# Mutating a nanobody against a hydroxyacylglutathione hydrolase C-terminal domain-containing protein

The target is a hydroxyacylglutathione hydrolase C-terminal domain-containing protein from Enterobacteriaceae.

Target sequence: SGGCGRLFEGTPSQMYQSLMKINSLPDDTLICCAHEYTLAIIKFALSILPHDSFINEYYRKVKELRVKKQMTLPVILKNERKINLFLRTEDIDLINEINKETILQQPEARFAWLRSKKDTF

Starting nanobody, numbered sequentially along the chain: QVQLQESGGGLVQAGGSLRLSCAASGSISSADGVGWYRQAPGKQREFVAISVGRYAMYAGSVKGRFTISRDNAKNTVYLQMNSLEPEDTAVYYCNVVIGLQEYWGQGTQVTVSA

Every structure and outcome here reflects a computer prediction of the interface, and none was measured in a lab.

Design 1. G53T and Y58G alter the nanobody's CDR2, where G53 grazes target S116 and Y58 makes a backbone hydrogen bond with target S13. The pair ranks far lower than the start. No reliable pose emerges, so neither mutation can be singled out.

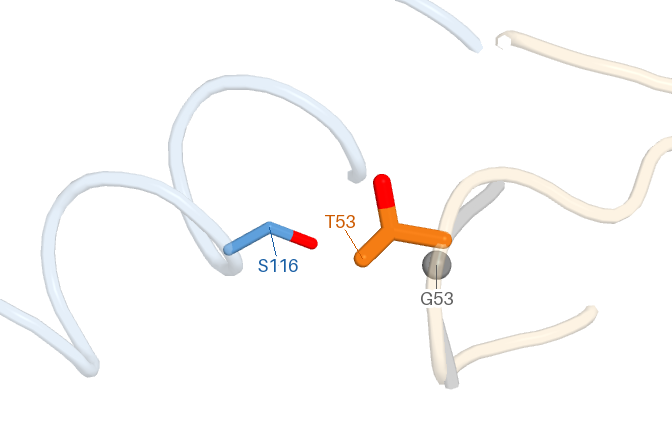
G53T near target S116, overlaid on the earlier pose, with the old side chain gray, the new one orange and target residues blue. These views use one predicted model apiece and draw its polar contacts as dashes; the text follows the consensus of the predictions, so the two can differ.

Design 2. A31S changes a CDR1 residue with no steady contact, and M57F replaces a CDR2 methionine nestled among target P12, S13, Y16, E108, F111 and A112. Predicted binding is greatly reduced, and the pose is uncertain. A rigid ring may fit poorly where a flexible chain lay, though A31S could contribute.

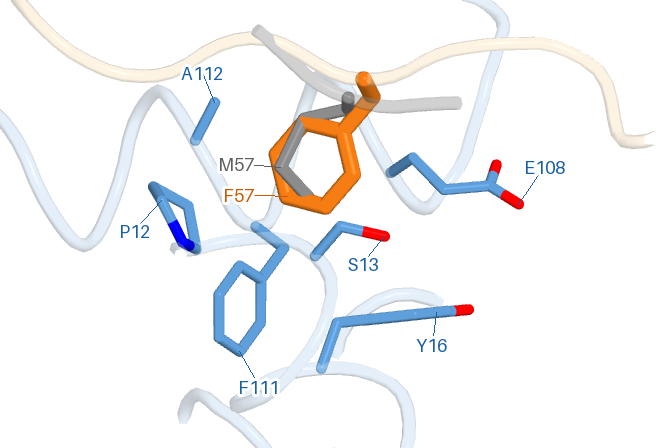
M57F with target P12, S13, Y16, E108, F111 and A112.

Design 3. E102Y replaces a CDR3 glutamate that hydrogen-bonds to target Q105. It scores below the start. The tyrosine lies against target I103 and Q105 and bonds to their backbone, while nanobody V97 loses contact with I103. These contacts do not clearly explain the drop.

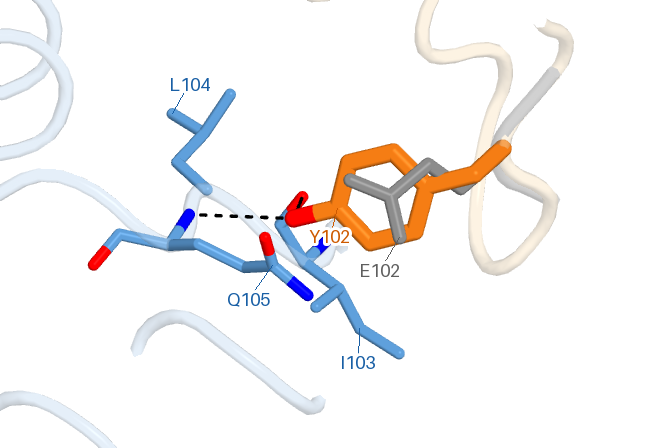
E102Y with target I103, L104 and Q105.

Design 4. In CDR1, D32T removes an aspartate that touches and hydrogen-bonds to target T102, and G33E replaces a glycine that brushes target L104. The pair is predicted to be strongly deleterious, with no dependable pose. Placing a charge beside that leucine is one possible cause.

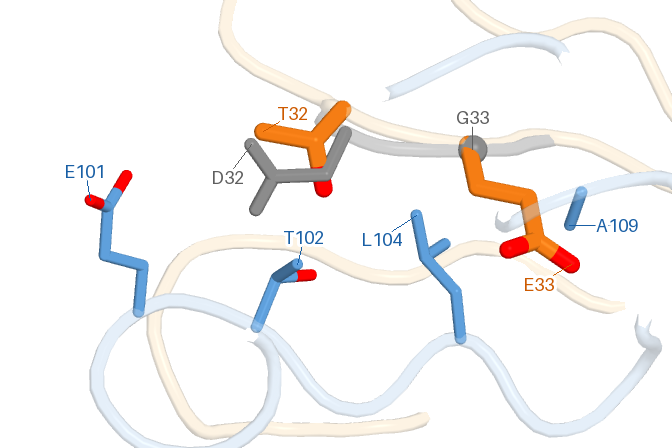
D32T and G33E overlaid on the earlier pose, with target E101, T102, L104 and A109.

Design 5. D32N is combined with E102Y, replacing the residues that hydrogen-bond to target T102 and Q105, respectively. This design ranks higher than the start and becomes the current lead. N32 still touches T102 but loses the hydrogen bond, and Y102 makes the same contacts as in design 3. Since E102Y alone scores below the start, D32N appears to make the difference, perhaps by removing a negative charge near target E101.

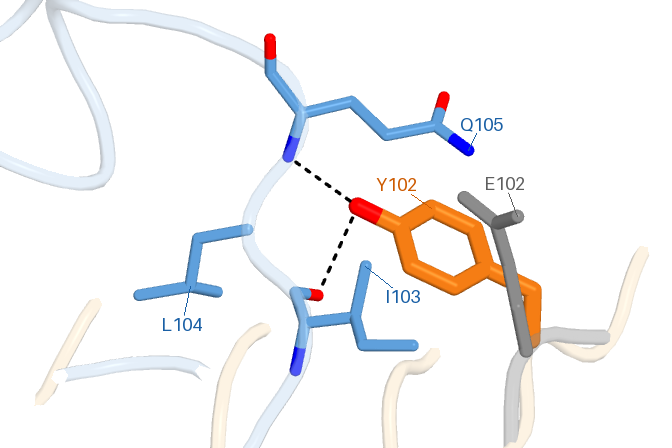
E102Y with target I103, L104 and Q105.

Design 6. Y55R replaces a CDR2 tyrosine that rests against target P12, A112, R115, S116 and D119 and hydrogen-bonds to D119. The nanobody is predicted to bind much more weakly than the current lead, and cannot be placed reliably. Arginine could in principle pair with D119, but it probably misses the ring's broad packing and may be repelled by R115.

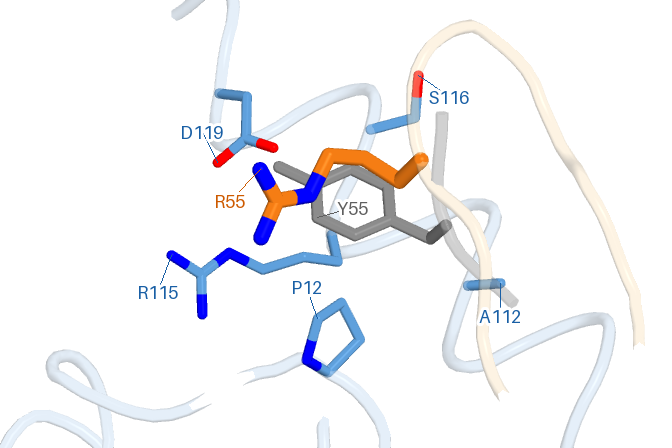
Y55R with target P12, A112, R115, S116 and D119.

Design 7. Y55Q changes the same tyrosine, while L100I alters a CDR3 leucine lying against target T102 and I103. The design scores far below the current lead and has no trustworthy pose. Glutamine is uncharged, so loss of the ring is a plausible cause shared with design 6, although L100I is not tested separately.

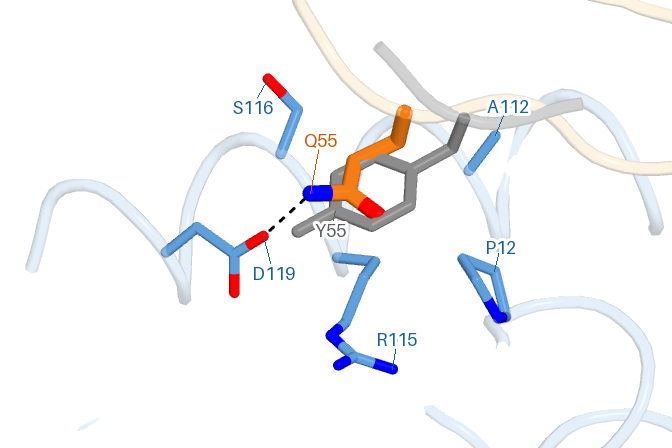
Y55Q with target P12, A112, R115, S116 and D119.

Design 8. V52L enlarges a CDR2 valine set against target A109, A112 and W113, and G99N replaces a CDR3 glycine that makes a backbone hydrogen bond with target T102. Predicted binding is sharply reduced, and the pose is unresolved. Either larger side chain might crowd the interface.

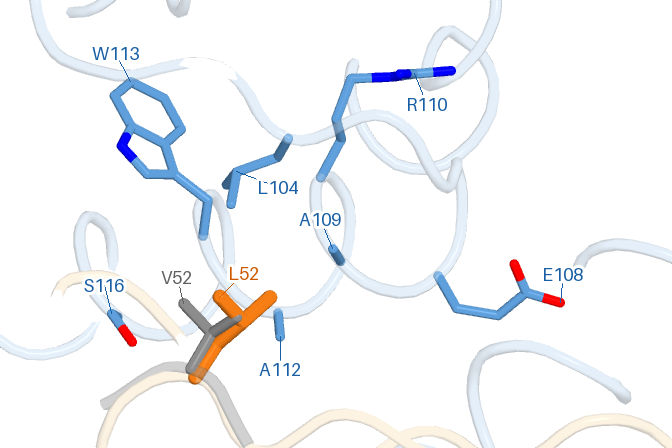
V52L overlaid on the earlier pose, with target L104, E108, A109, R110, A112, W113 and S116.

Design 9. I50Q replaces a CDR2 isoleucine in contact with target A109. It ranks far lower than the current lead. The glutamine only skims target L104, Q106 and A109, and nanobody framework residues Y37 and F47 lose contact with target Q106 and E108, respectively. A polar amide seems a poor partner for the alanine's methyl group, and the disturbance appears to spread.

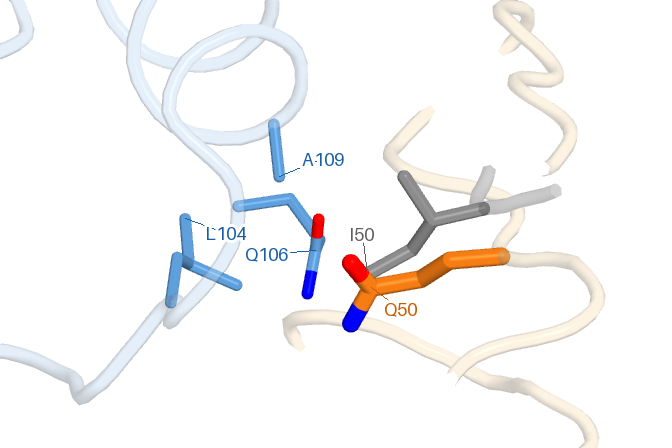
I50Q with target L104, Q106 and A109.

Design 10. A56P changes a CDR2 alanine that grazes target P12 and S13, and L100K replaces the leucine against target T102 and I103. Together they are predicted to be beneficial, and both enter the current lead. Proline stays at the edge of the contact, while lysine keeps touching I103 and hydrogen-bonds to the backbone of target N99. That bond may help, as may a loop stiffened by proline, but the credit cannot be divided.

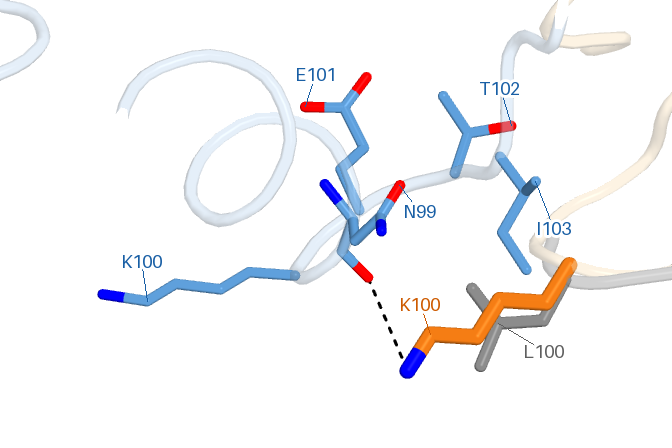
Nanobody L100K with target N99, K100, E101, T102 and I103.

Design 11. Y58G removes a tyrosine that now only brushes target S13 and E108. Predicted binding is improved, making this the current lead. G58 restores the backbone hydrogen bond with S13 and nanobody V52 reaches target L104, although nanobody Y102 loses its bond to the target Q105 backbone. Shedding the ring may let CDR2 settle closer. This casts suspicion on G53T in design 1, though the background there differs.

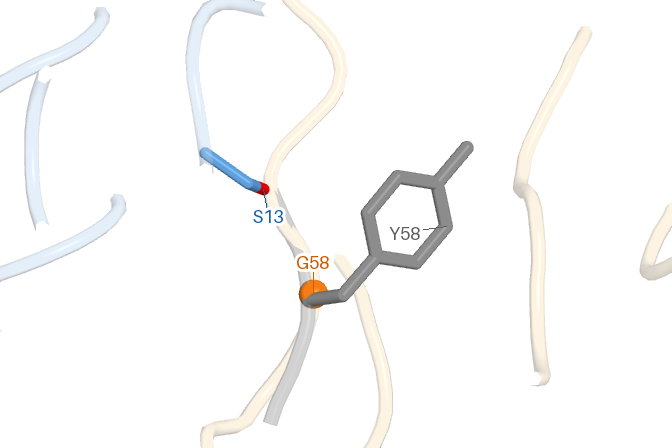
Y58G with target S13.

Design 12. M57R replaces the methionine among target P12, S13, Y16, E108, F111 and A112. The mutation is predicted to be strongly deleterious. Arginine bonds to the P12 backbone but no longer packs with P12, S13 or A112, and nanobody G58 loses its bond to S13. Despite the nearby E108, this largely nonpolar site seems ill suited to a charge.

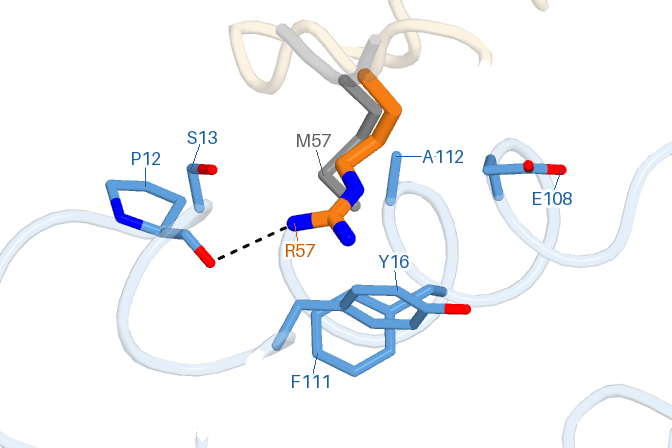
M57R with target P12, S13, Y16, E108, F111 and A112.

Design 13. P56V replaces the proline at the edge of target P12 and S13, and G99R replaces the glycine bonded to target T102. The pair scores below the current lead. Both positions keep their contacts, while nanobody V52 loses target L104 and nanobody Y102 regains its bond to Q105. Altered loop conformations may be responsible, but the contacts offer little explanation.

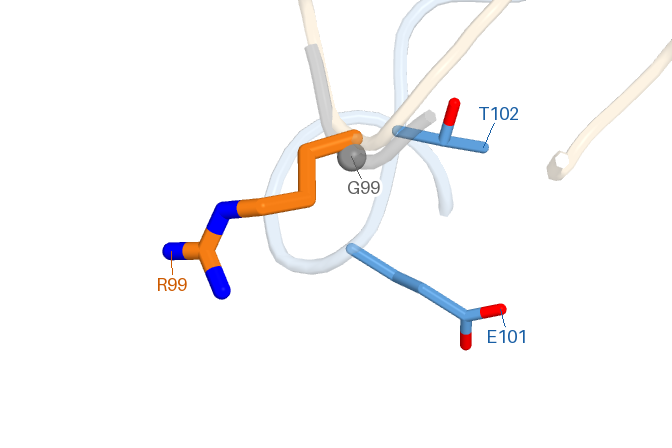
G99R with target E101 and T102.

Design 14. N32D reverts an asparagine that touches target T102 and now hydrogen-bonds to target E101, and M57F again replaces the methionine beside target Y16 and F111. The design is predicted to bind much more weakly than the current lead. D32 loses the E101 bond, F57 loses target A112, and nanobody K100 loses its bond to target N99. Charge repulsion at position 32 and a poorer fit at 57 would both agree with earlier designs.

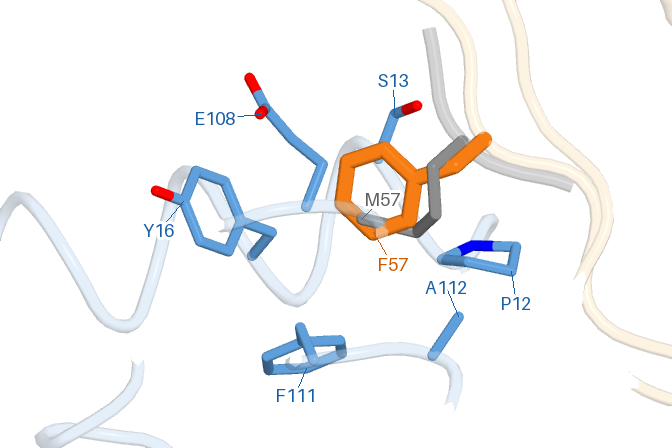
M57F with target P12, S13, Y16, E108, F111 and A112.

Design 15. Y55R again replaces the tyrosine spanning target P12, A112, R115, S116 and D119, while A59W enlarges a CDR2 alanine that grazes target E108. The pair ranks far lower than the current lead, without a credible pose. Given design 6, Y55R may be enough to account for this, leaving the tryptophan's effect unknown.

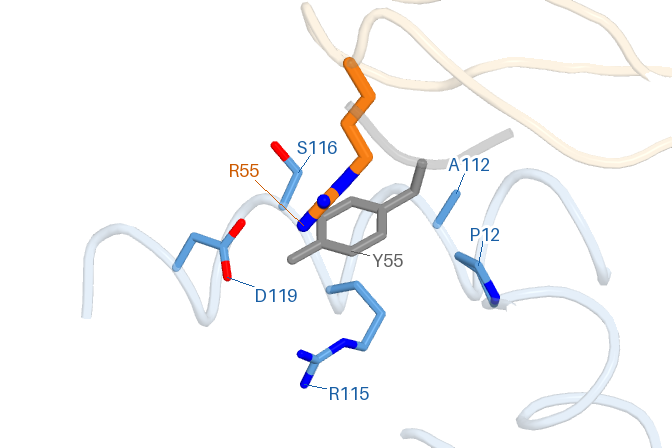
Y55R overlaid on the earlier pose, with target P12, A112, R115, S116 and D119.

Design 16. R54I removes a CDR2 salt bridge to target D119, and K100S shortens the nanobody lysine that touches target T102 and I103 and bonds to target N99. Predicted binding is essentially unchanged, and the current lead stays. I54 hardly reaches D119, and S100 keeps only I103. Nanobody G99 and Y102 gain hydrogen bonds to the backbone of target I103 and Q105, respectively, so the lost contacts may be either dispensable or compensated.

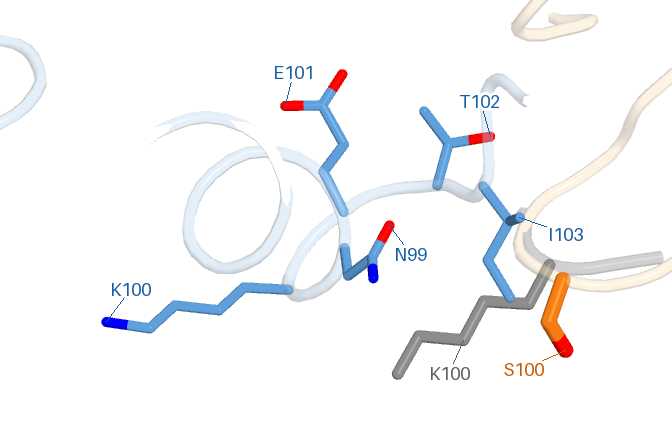
Nanobody K100S with target N99, K100, E101, T102 and I103.

The best overall is design 11, which carries D32N, A56P, Y58G, L100K and E102Y. It ranks far higher than the start and has a confidently predicted interface.

Final sequence: QVQLQESGGGLVQAGGSLRLSCAASGSISSANGVGWYRQAPGKQREFVAISVGRYPMGAGSVKGRFTISRDNAKNTVYLQMNSLEPEDTAVYYCNVVIGKQYYWGQGTQVTVSA

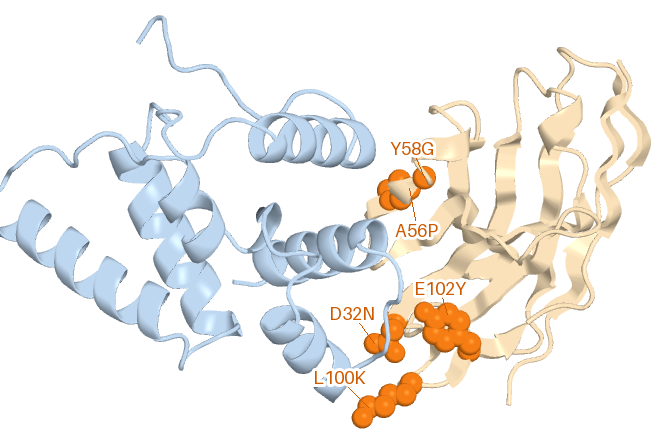
The final complex, with the target pale blue, the nanobody pale orange and side chains that differ from the start as orange spheres.

The predictions favor a nanobody whose CDR2 fits closely against the target's helices. They favor tyrosine at position 55, covering target P12, A112, R115 and S116 and bonding to D119, and flexible, nonpolar methionine at 57, against target Y16, F111 and A112. Isoleucine at 50 suits target A109, and glycine at 58 supports a backbone bond to target S13. Valine at 52, beside target W113, and proline at 56 belong to the best design, though neither is tested alone.

Along the target's N99 to Q105 stretch, the predictions favor neutral asparagine at nanobody position 32, with glycine at 99 and tyrosine at 102 retained in that setting. The tyrosine brings no gain by itself. Nanobody R54 and K100 appear more negotiable, since replacing them together is predicted to be neutral. The changes to avoid are losing the ring at 55, putting arginine or probably phenylalanine at 57, placing a polar amide at 50, and, more tentatively, restoring a negative charge at 32 or enlarging positions 33, 52, 53 and 99.